Client: The target is an Hfq-related domain-containing protein from Cyanobacteriota: MTAFDTGFPSVRQIQSFIKNKTPIEIGLMTNKTLEGVVKWQDQNCLSLVTTSQEKILVWIQAIAYIRYR

The starting antibody Fv is: VH: QVQLVQSGAEVKKPGASVKVSCKAFGYTFTDYQMHWVRQAPGQGLEWVGWIDPEDGDTNYAQKFQGRVTMTRDTSISTAYMELSRLRSDDTAVYYCARDLFEWPRISGLGYWGQGTMVTVSS VL: DIQMTQSPSSVSASVGDRVTIACRASQSVSKYLNWYQQRPGKAPQLLIYAASNLQSGVPSRFSGSGSGTDFTLTINSLQPEDFATYYCQQSYDDPYTFGGGTKLEIK

Computed backbone of the complex, before any changes:
Amino acid sequence: MTAFDTGFPSVRQIQSFIKNKTPIEIGLMTNKTLEGVVKWQDQNCLSLVTTSQEKILVWIQAIAYIRYR
Amino acid sequence: QVQLVQSGAEVKKPGASVKVSCKAFGYTFTDYQMHWVRQAPGQGLEWVGWIDPEDGDTNYAQKFQGRVTMTRDTSISTAYMELSRLRSDDTAVYYCARDLFEWPRISGLGYWGQGTMVTVSS
Amino acid sequence: DIQMTQSPSSVSASVGDRVTIACRASQSVSKYLNWYQQRPGKAPQLLIYAASNLQSGVPSRFSGSGSGTDFTLTINSLQPEDFATYYCQQSYDDPYTFGGGTKLEIK
């Protein structure tokens, strides 16, 4: 089942980032950070475009935190 | 090639409205936000707002909220900005501008229309 | 709103000079800072996006640096065609806001 459950607050928060083009910082479990905007999400991934114009598919399980304002 | 072509100059009296058009060429109109920026004579640049042509969503700078309406007609790839209750300090060149890349914020305004002079005088 | 303060408001320089223009944001805009050139009677043109990336077709004598609140546009070896007004602009948050501009006059 690929239920992308919009009932979860985390899914809704990321939906808000996508709609508003909110600048975010993604902290990876490796201590590396990425900064940019989220283009889309699914149950496994976030598609991020960074400030250096890199397009990165970030696997959600690799994310330690998302910092936003 | 990407090109933005705006409607011609307008002269208006205080209290009137003006509607400026911006026709887009050379790209998929609905894939990019369209911004409007104005410049009073001899002065700097001022952001008015953006429209997302895909769904018509808009965001306006607070000073224009209630007086500006941005719309689009996707069948002719054209964005519009209407400013109502004009005042003499609305005299400016109004530009449409598109983000350089499909995703906003992480790039600047890469393509600009030629500008539309709107003069508001008694 | 995020205020952008540009300095100097004008500068007079000779061909071949190095010119530096500063832009300060009232709060961090990370690297979401763009630079524009506007020649008299023309629409602005994007020079630099995301603080330091040169737009296609912009001569390499232009460079941008900075992150957070303090940003710099540098023009090395000034050319006669660089006579223009320069604006910084943040794209971090709505409303997008511009600096007040720097008028560059060529002696």

Consultant: Every structure and outcome here is a computer prediction, with no measurement behind it.

Client: Numbering each chain sequentially, take light chain (LC) tyrosine 92 to tryptophan. True or false: predicted binding changes very little.

Consultant: False; it improves, making this the current lead. The starting design has no reliable placement, whereas LC Trp92 rests against target Pro23, Ile24, Arg67, Tyr68 and Arg69. Its larger ring plausibly spans this patch better.

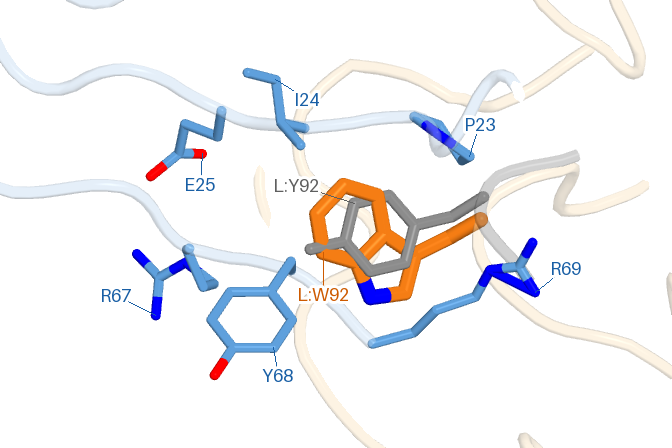
LC tyrosine 92 (gray, overlaid on the new pose) to tryptophan (orange), with target Pro23, Ile24 and Arg67 to Arg69 (blue). Dashes in these pictures mark polar contacts in a single prediction; the text goes by what most predictions agree on, which may be fewer bonds.

Client: Judge LC tyrosine 32 to lysine with LC aspartate 93 to threonine: does predicted binding drop?

Consultant: Yes, steeply, and the complex becomes uncertain. LC Tyr32 touches target Pro23, Glu35 and Thr51 and hydrogen-bonds to the backbone of Ile24 and Gly36, while LC Asp93 forms a salt bridge with target Arg69. Losing either the ring or the charge could be responsible.

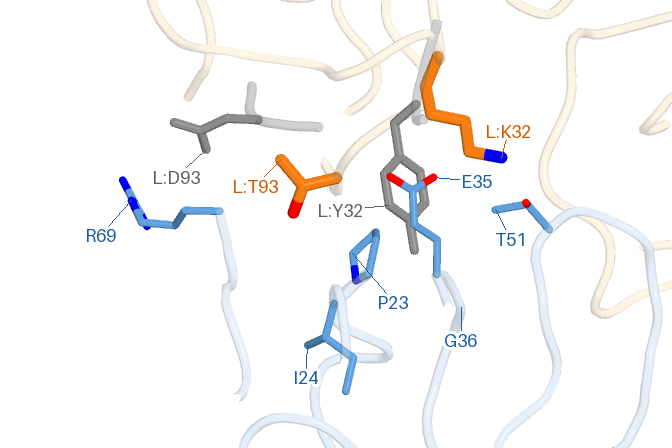
LC tyrosine 32 to lysine and aspartate 93 to threonine, with target Pro23, Glu35 and Arg69.

Client: Is heavy chain (HC) aspartate 99 to glycine predicted to strengthen binding?

Consultant: Yes, and it becomes the current lead. Neither residue consistently touches the target, but HC Ile106 gains contact with target Val49 and a backbone hydrogen bond to Gln53, and LC Asn53 bonds to target Thr51's backbone. Glycine may let the loop settle differently.

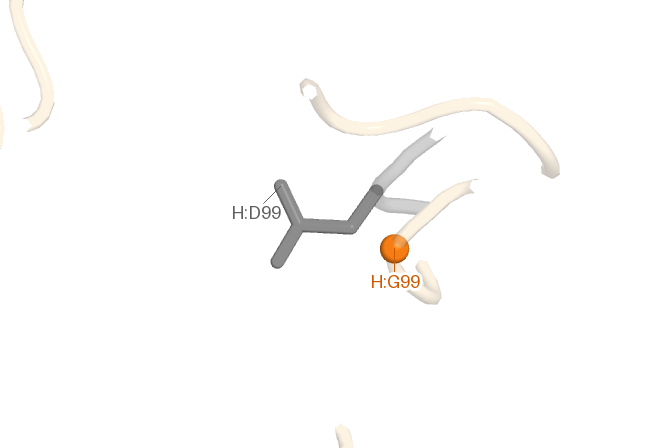
HC aspartate 99 to glycine, with no target residue close enough to draw.

Client: True or false: reverting LC tryptophan 92 to tyrosine hardly alters modelled binding.

Consultant: False; it deteriorates sharply. Without tryptophan against target Pro23, Ile24 and Arg67 to Arg69, no dependable pose emerges, which supports a role for the larger ring as an anchor.

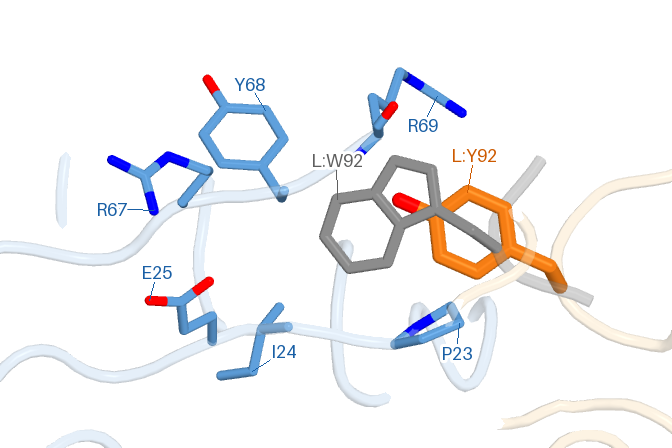
LC tryptophan 92 to tyrosine, with target Pro23, Ile24 and Arg67 to Arg69.

Client: Judge LC aspartate 93 to glutamine: does computed binding drop?

Consultant: Yes, greatly, leaving the binder's placement unresolved. Glutamine is longer and neutral, so it cannot reproduce aspartate's salt bridge with target Arg69.

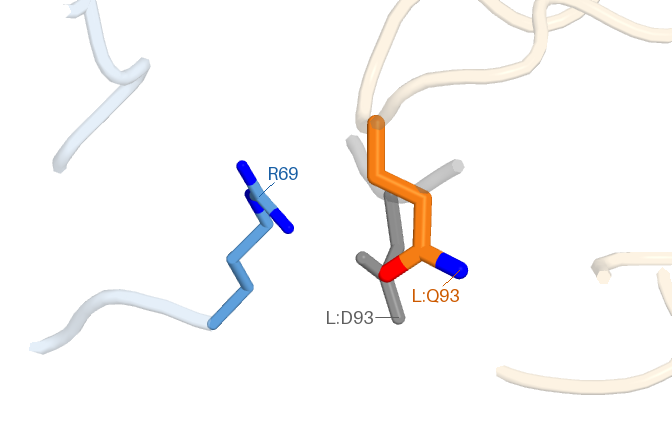
LC aspartate 93 to glutamine, with target Arg69.

Client: Is the variant with LC tyrosine 32 to isoleucine and LC aspartate 93 to serine predicted to bind more strongly?

Consultant: No, it appears weaker. LC Ile32 touches only target Pro23 and lacks the hydroxyl for tyrosine's hydrogen bonds. LC Ser93 hydrogen-bonds to target Arg69 but offers no charge. Elsewhere, bonds to target Gln53 and Arg67 disappear, though LC Lys31 gains a salt bridge with target Glu35.

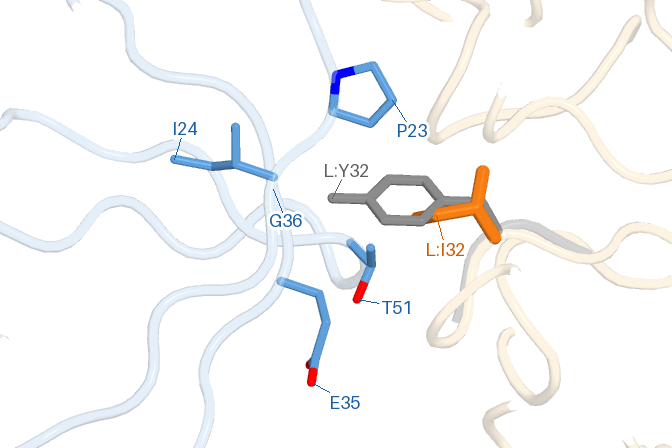
LC tyrosine 32 to isoleucine, with target Pro23, Ile24, Glu35, Gly36 and Thr51.

Client: True or false: LC lysine 31 to isoleucine makes little difference to predicted binding.

Consultant: False; it weakens greatly, and no convincing complex remains. LC Lys31 lies against target Glu35, whose acidic group probably suits a flexible, positive neighbour better than a branched hydrocarbon.

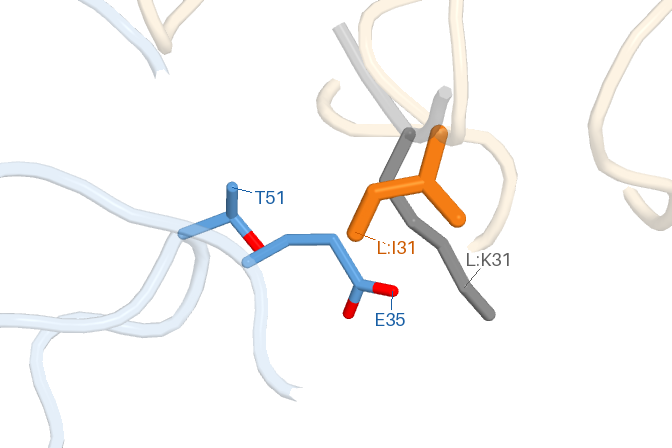
LC lysine 31 to isoleucine, with target Glu35 and Thr51.

Client: Judge HC isoleucine 106 to glutamine with LC tyrosine 32 to isoleucine: does modelled binding drop?

Consultant: Yes, severely, with no trustworthy pose. HC Ile106 sits against target Gly36, Val37, Val49 and Thr51, a largely nonpolar patch that may suit glutamine poorly. LC Tyr32's ring and hydroxyl go too, so neither mutation can be singled out.

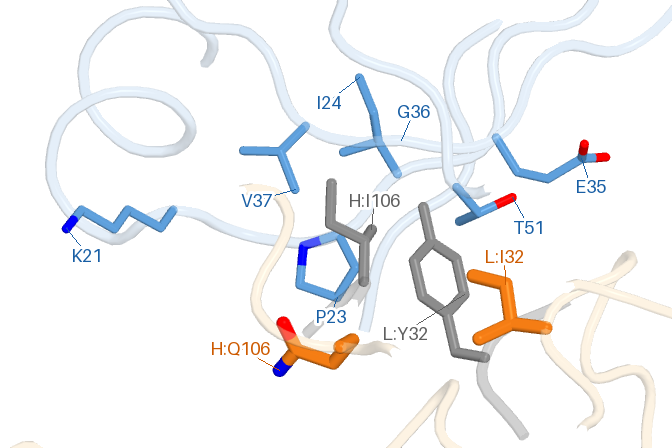
HC isoleucine 106 to glutamine and LC tyrosine 32 to isoleucine, with target Pro23, Gly36, Val37 and Thr51.

Client: Is LC asparagine 53 to leucine expected to strengthen binding?

Consultant: No, it appears to weaken it. Leucine still touches target Ser52, but its side chain cannot make asparagine's hydrogen bond to target Thr51's backbone. HC Ile106 also loses its hold on target Val49 and Gln53.

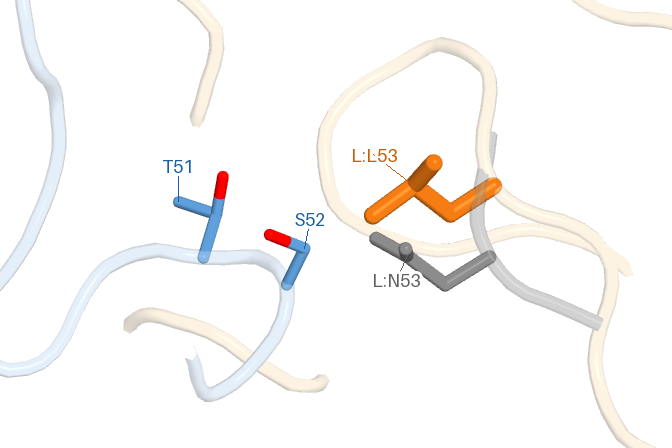
LC asparagine 53 to leucine, with target Thr51 and Ser52.

Client: True or false: HC glycine 99 to proline with HC phenylalanine 101 to isoleucine changes predicted binding very little.

Consultant: False; it improves, and both join the current lead. HC Pro99 makes no lasting target contact, and HC Ile101 meets target Gln53 as phenylalanine does. HC Glu102 gains a backbone hydrogen bond to target Lys21, and LC Tyr49 reaches target Gln53, though HC Ile106 loses its bond there. The pair may reshape the loop.

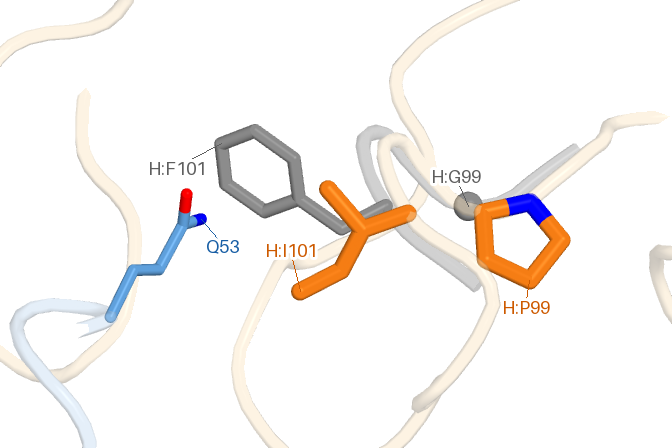
HC glycine 99 to proline and phenylalanine 101 to isoleucine, with target Gln53.

Client: Judge HC isoleucine 106 to valine with LC tyrosine 32 to glutamine: does computed binding drop?

Consultant: Yes, sharply, and the docking becomes doubtful. Valine offers less bulk to target Val37 and Val49, and glutamine has no ring to lay against target Pro23. Either loss could matter.

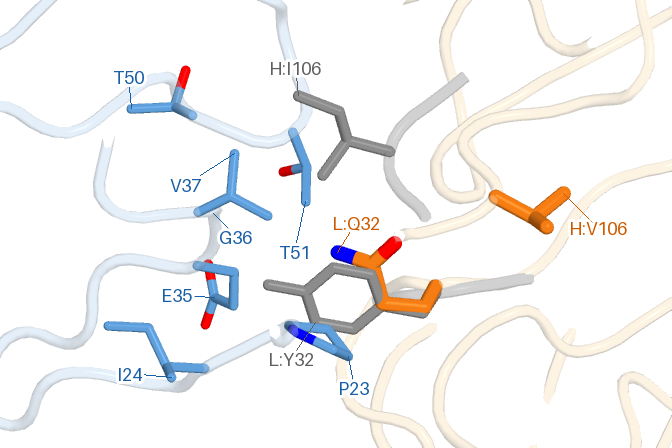
HC isoleucine 106 to valine and LC tyrosine 32 to glutamine, overlaid on the earlier pose, with target Pro23, Val37 and Thr51.

Client: Is the LC serine 30 to asparagine variant predicted to bind more strongly?

Consultant: No, more weakly. Both residues hydrogen-bond to target Glu25, but LC Lys31 and Tyr32 lose contact with target Glu35, and LC Trp92 with target Ile24. The larger side chain may displace its neighbours, outweighing a new salt bridge between HC Asp55 and target Lys19.

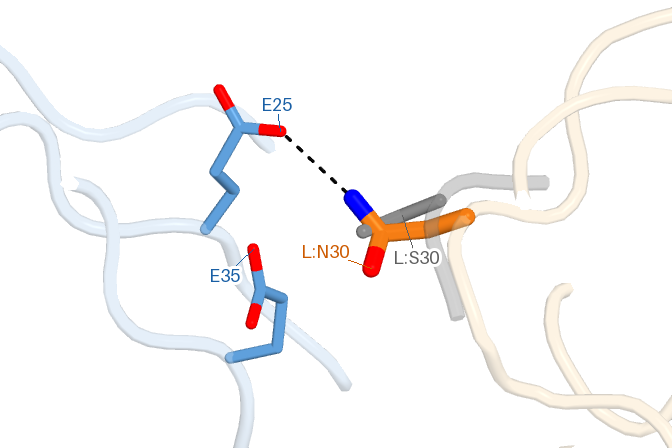
LC serine 30 to asparagine, with target Glu25 and Glu35.

Client: True or false: HC proline 104 to glutamine with LC tyrosine 49 to histidine leaves modelled binding much the same.

Consultant: False; it deteriorates greatly, with no clear binding arrangement. HC Pro104 only grazes target Lys21 but may stiffen its loop, while the framework residue LC Tyr49 leans on target Gln53. Their effects cannot be separated here.

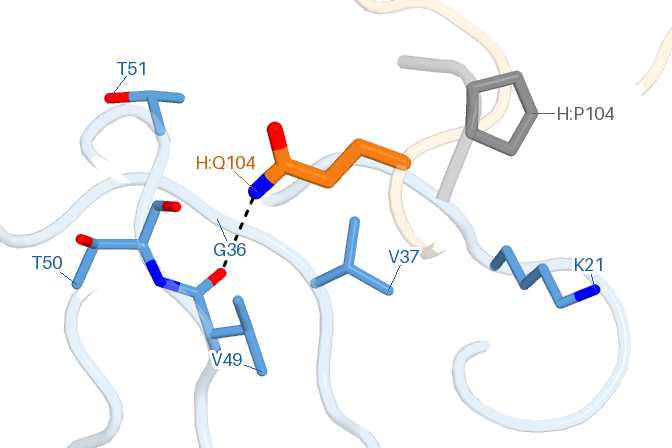
HC proline 104 to glutamine, with target Lys21, Val37 and Val49.

Client: Judge HC glutamate 102 to tyrosine with LC asparagine 53 to arginine: does predicted binding drop?

Consultant: Yes, heavily, and the placement becomes unreliable. HC Glu102 bonds to target Lys21 through its backbone, so that contact says little about its side chain. Arginine may be too long to copy LC Asn53's bond to target Thr51, but either mutation could contribute.

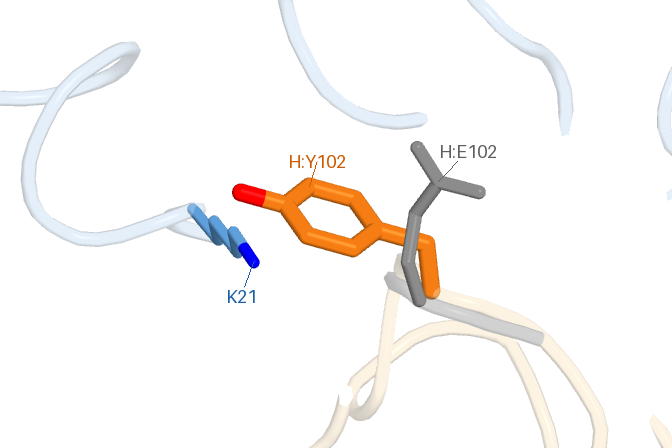
HC glutamate 102 to tyrosine, overlaid on the earlier pose, with target Lys21.

Client: Is HC glutamine 33 to glutamate with HC leucine 100 to methionine expected to strengthen binding?

Consultant: Yes, it appears to, and the current lead takes both. HC Leu100 only brushes target Gln53, while HC Gln33 and both replacements lack persistent target contacts. HC Ile106 regains its backbone bond to target Gln53, and LC Gln27 hydrogen-bonds to target Arg69. The benefit seems indirect, and the contacts do not reveal how it arises.

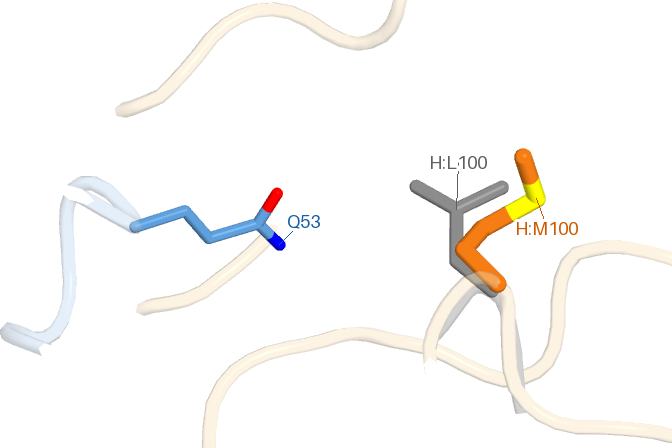
HC leucine 100 to methionine, with target Gln53.

Client: True or false: LC aspartate 93 to threonine, by itself, changes computed binding very little.

Consultant: False; it deteriorates. Threonine scarcely reaches target Arg69, and both the salt bridge and LC Gln27's bond to it vanish, as does LC Tyr32's bond to target Ile24. New polar contacts with target Lys19 and Glu35 apparently do not compensate.

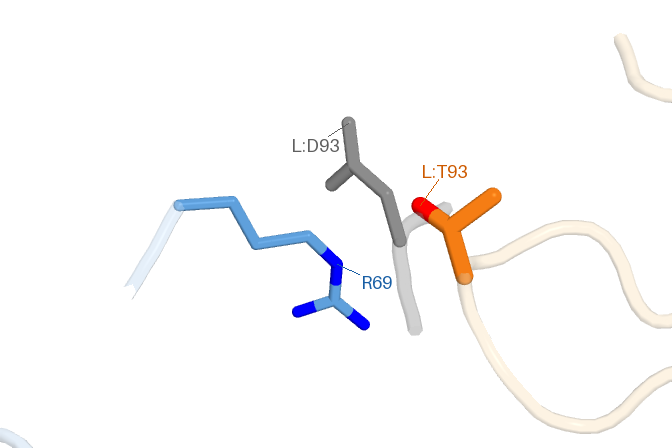
LC aspartate 93 to threonine, with target Arg69.

Client: Which design is best overall?

Consultant: The one carrying LC Trp92 and HC Glu33, Pro99, Met100 and Ile101. Its interface is confidently modelled, and it is predicted to bind far better than the start: VH: QVQLVQSGAEVKKPGASVKVSCKAFGYTFTDYEMHWVRQAPGQGLEWVGWIDPEDGDTNYAQKFQGRVTMTRDTSISTAYMELSRLRSDDTAVYYCARPMIEWPRISGLGYWGQGTMVTVSS VL: DIQMTQSPSSVSASVGDRVTIACRASQSVSKYLNWYQQRPGKAPQLLIYAASNLQSGVPSRFSGSGSGTDFTLTINSLQPEDFATYYCQQSWDDPYTFGGGTKLEIK

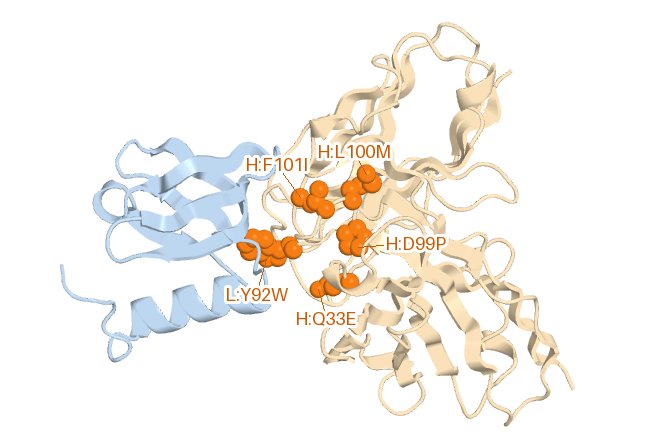
The final complex, with the target pale blue, the binder pale orange and side chains differing from the start as orange spheres.

Client: What does this target want from a binder?

Consultant: The predictions favor two aromatic anchors: LC Trp92 across target Pro23, Ile24 and Arg67 to Arg69, and LC Tyr32 bonding to the target's backbone, though the latter is only ever replaced alongside another mutation. Around them, they favor negative LC Asp93 for target Arg69, positive LC Lys31 by target Glu35, small LC Ser30 for target Glu25, and polar LC Asn53 for target Thr51.

In the best model, hydrophobic HC Trp103, never varied, and HC Ile106 cover target Val37 and Val49, while HC Ile101 and LC Tyr49 meet target Gln53. HC positions 99 to 101 accept change, probably by tuning loop shape. The predictions argue against shrinking the aromatic anchors, neutralizing LC Asp93, enlarging LC Ser30, or making LC Lys31 or Asn53 hydrophobic.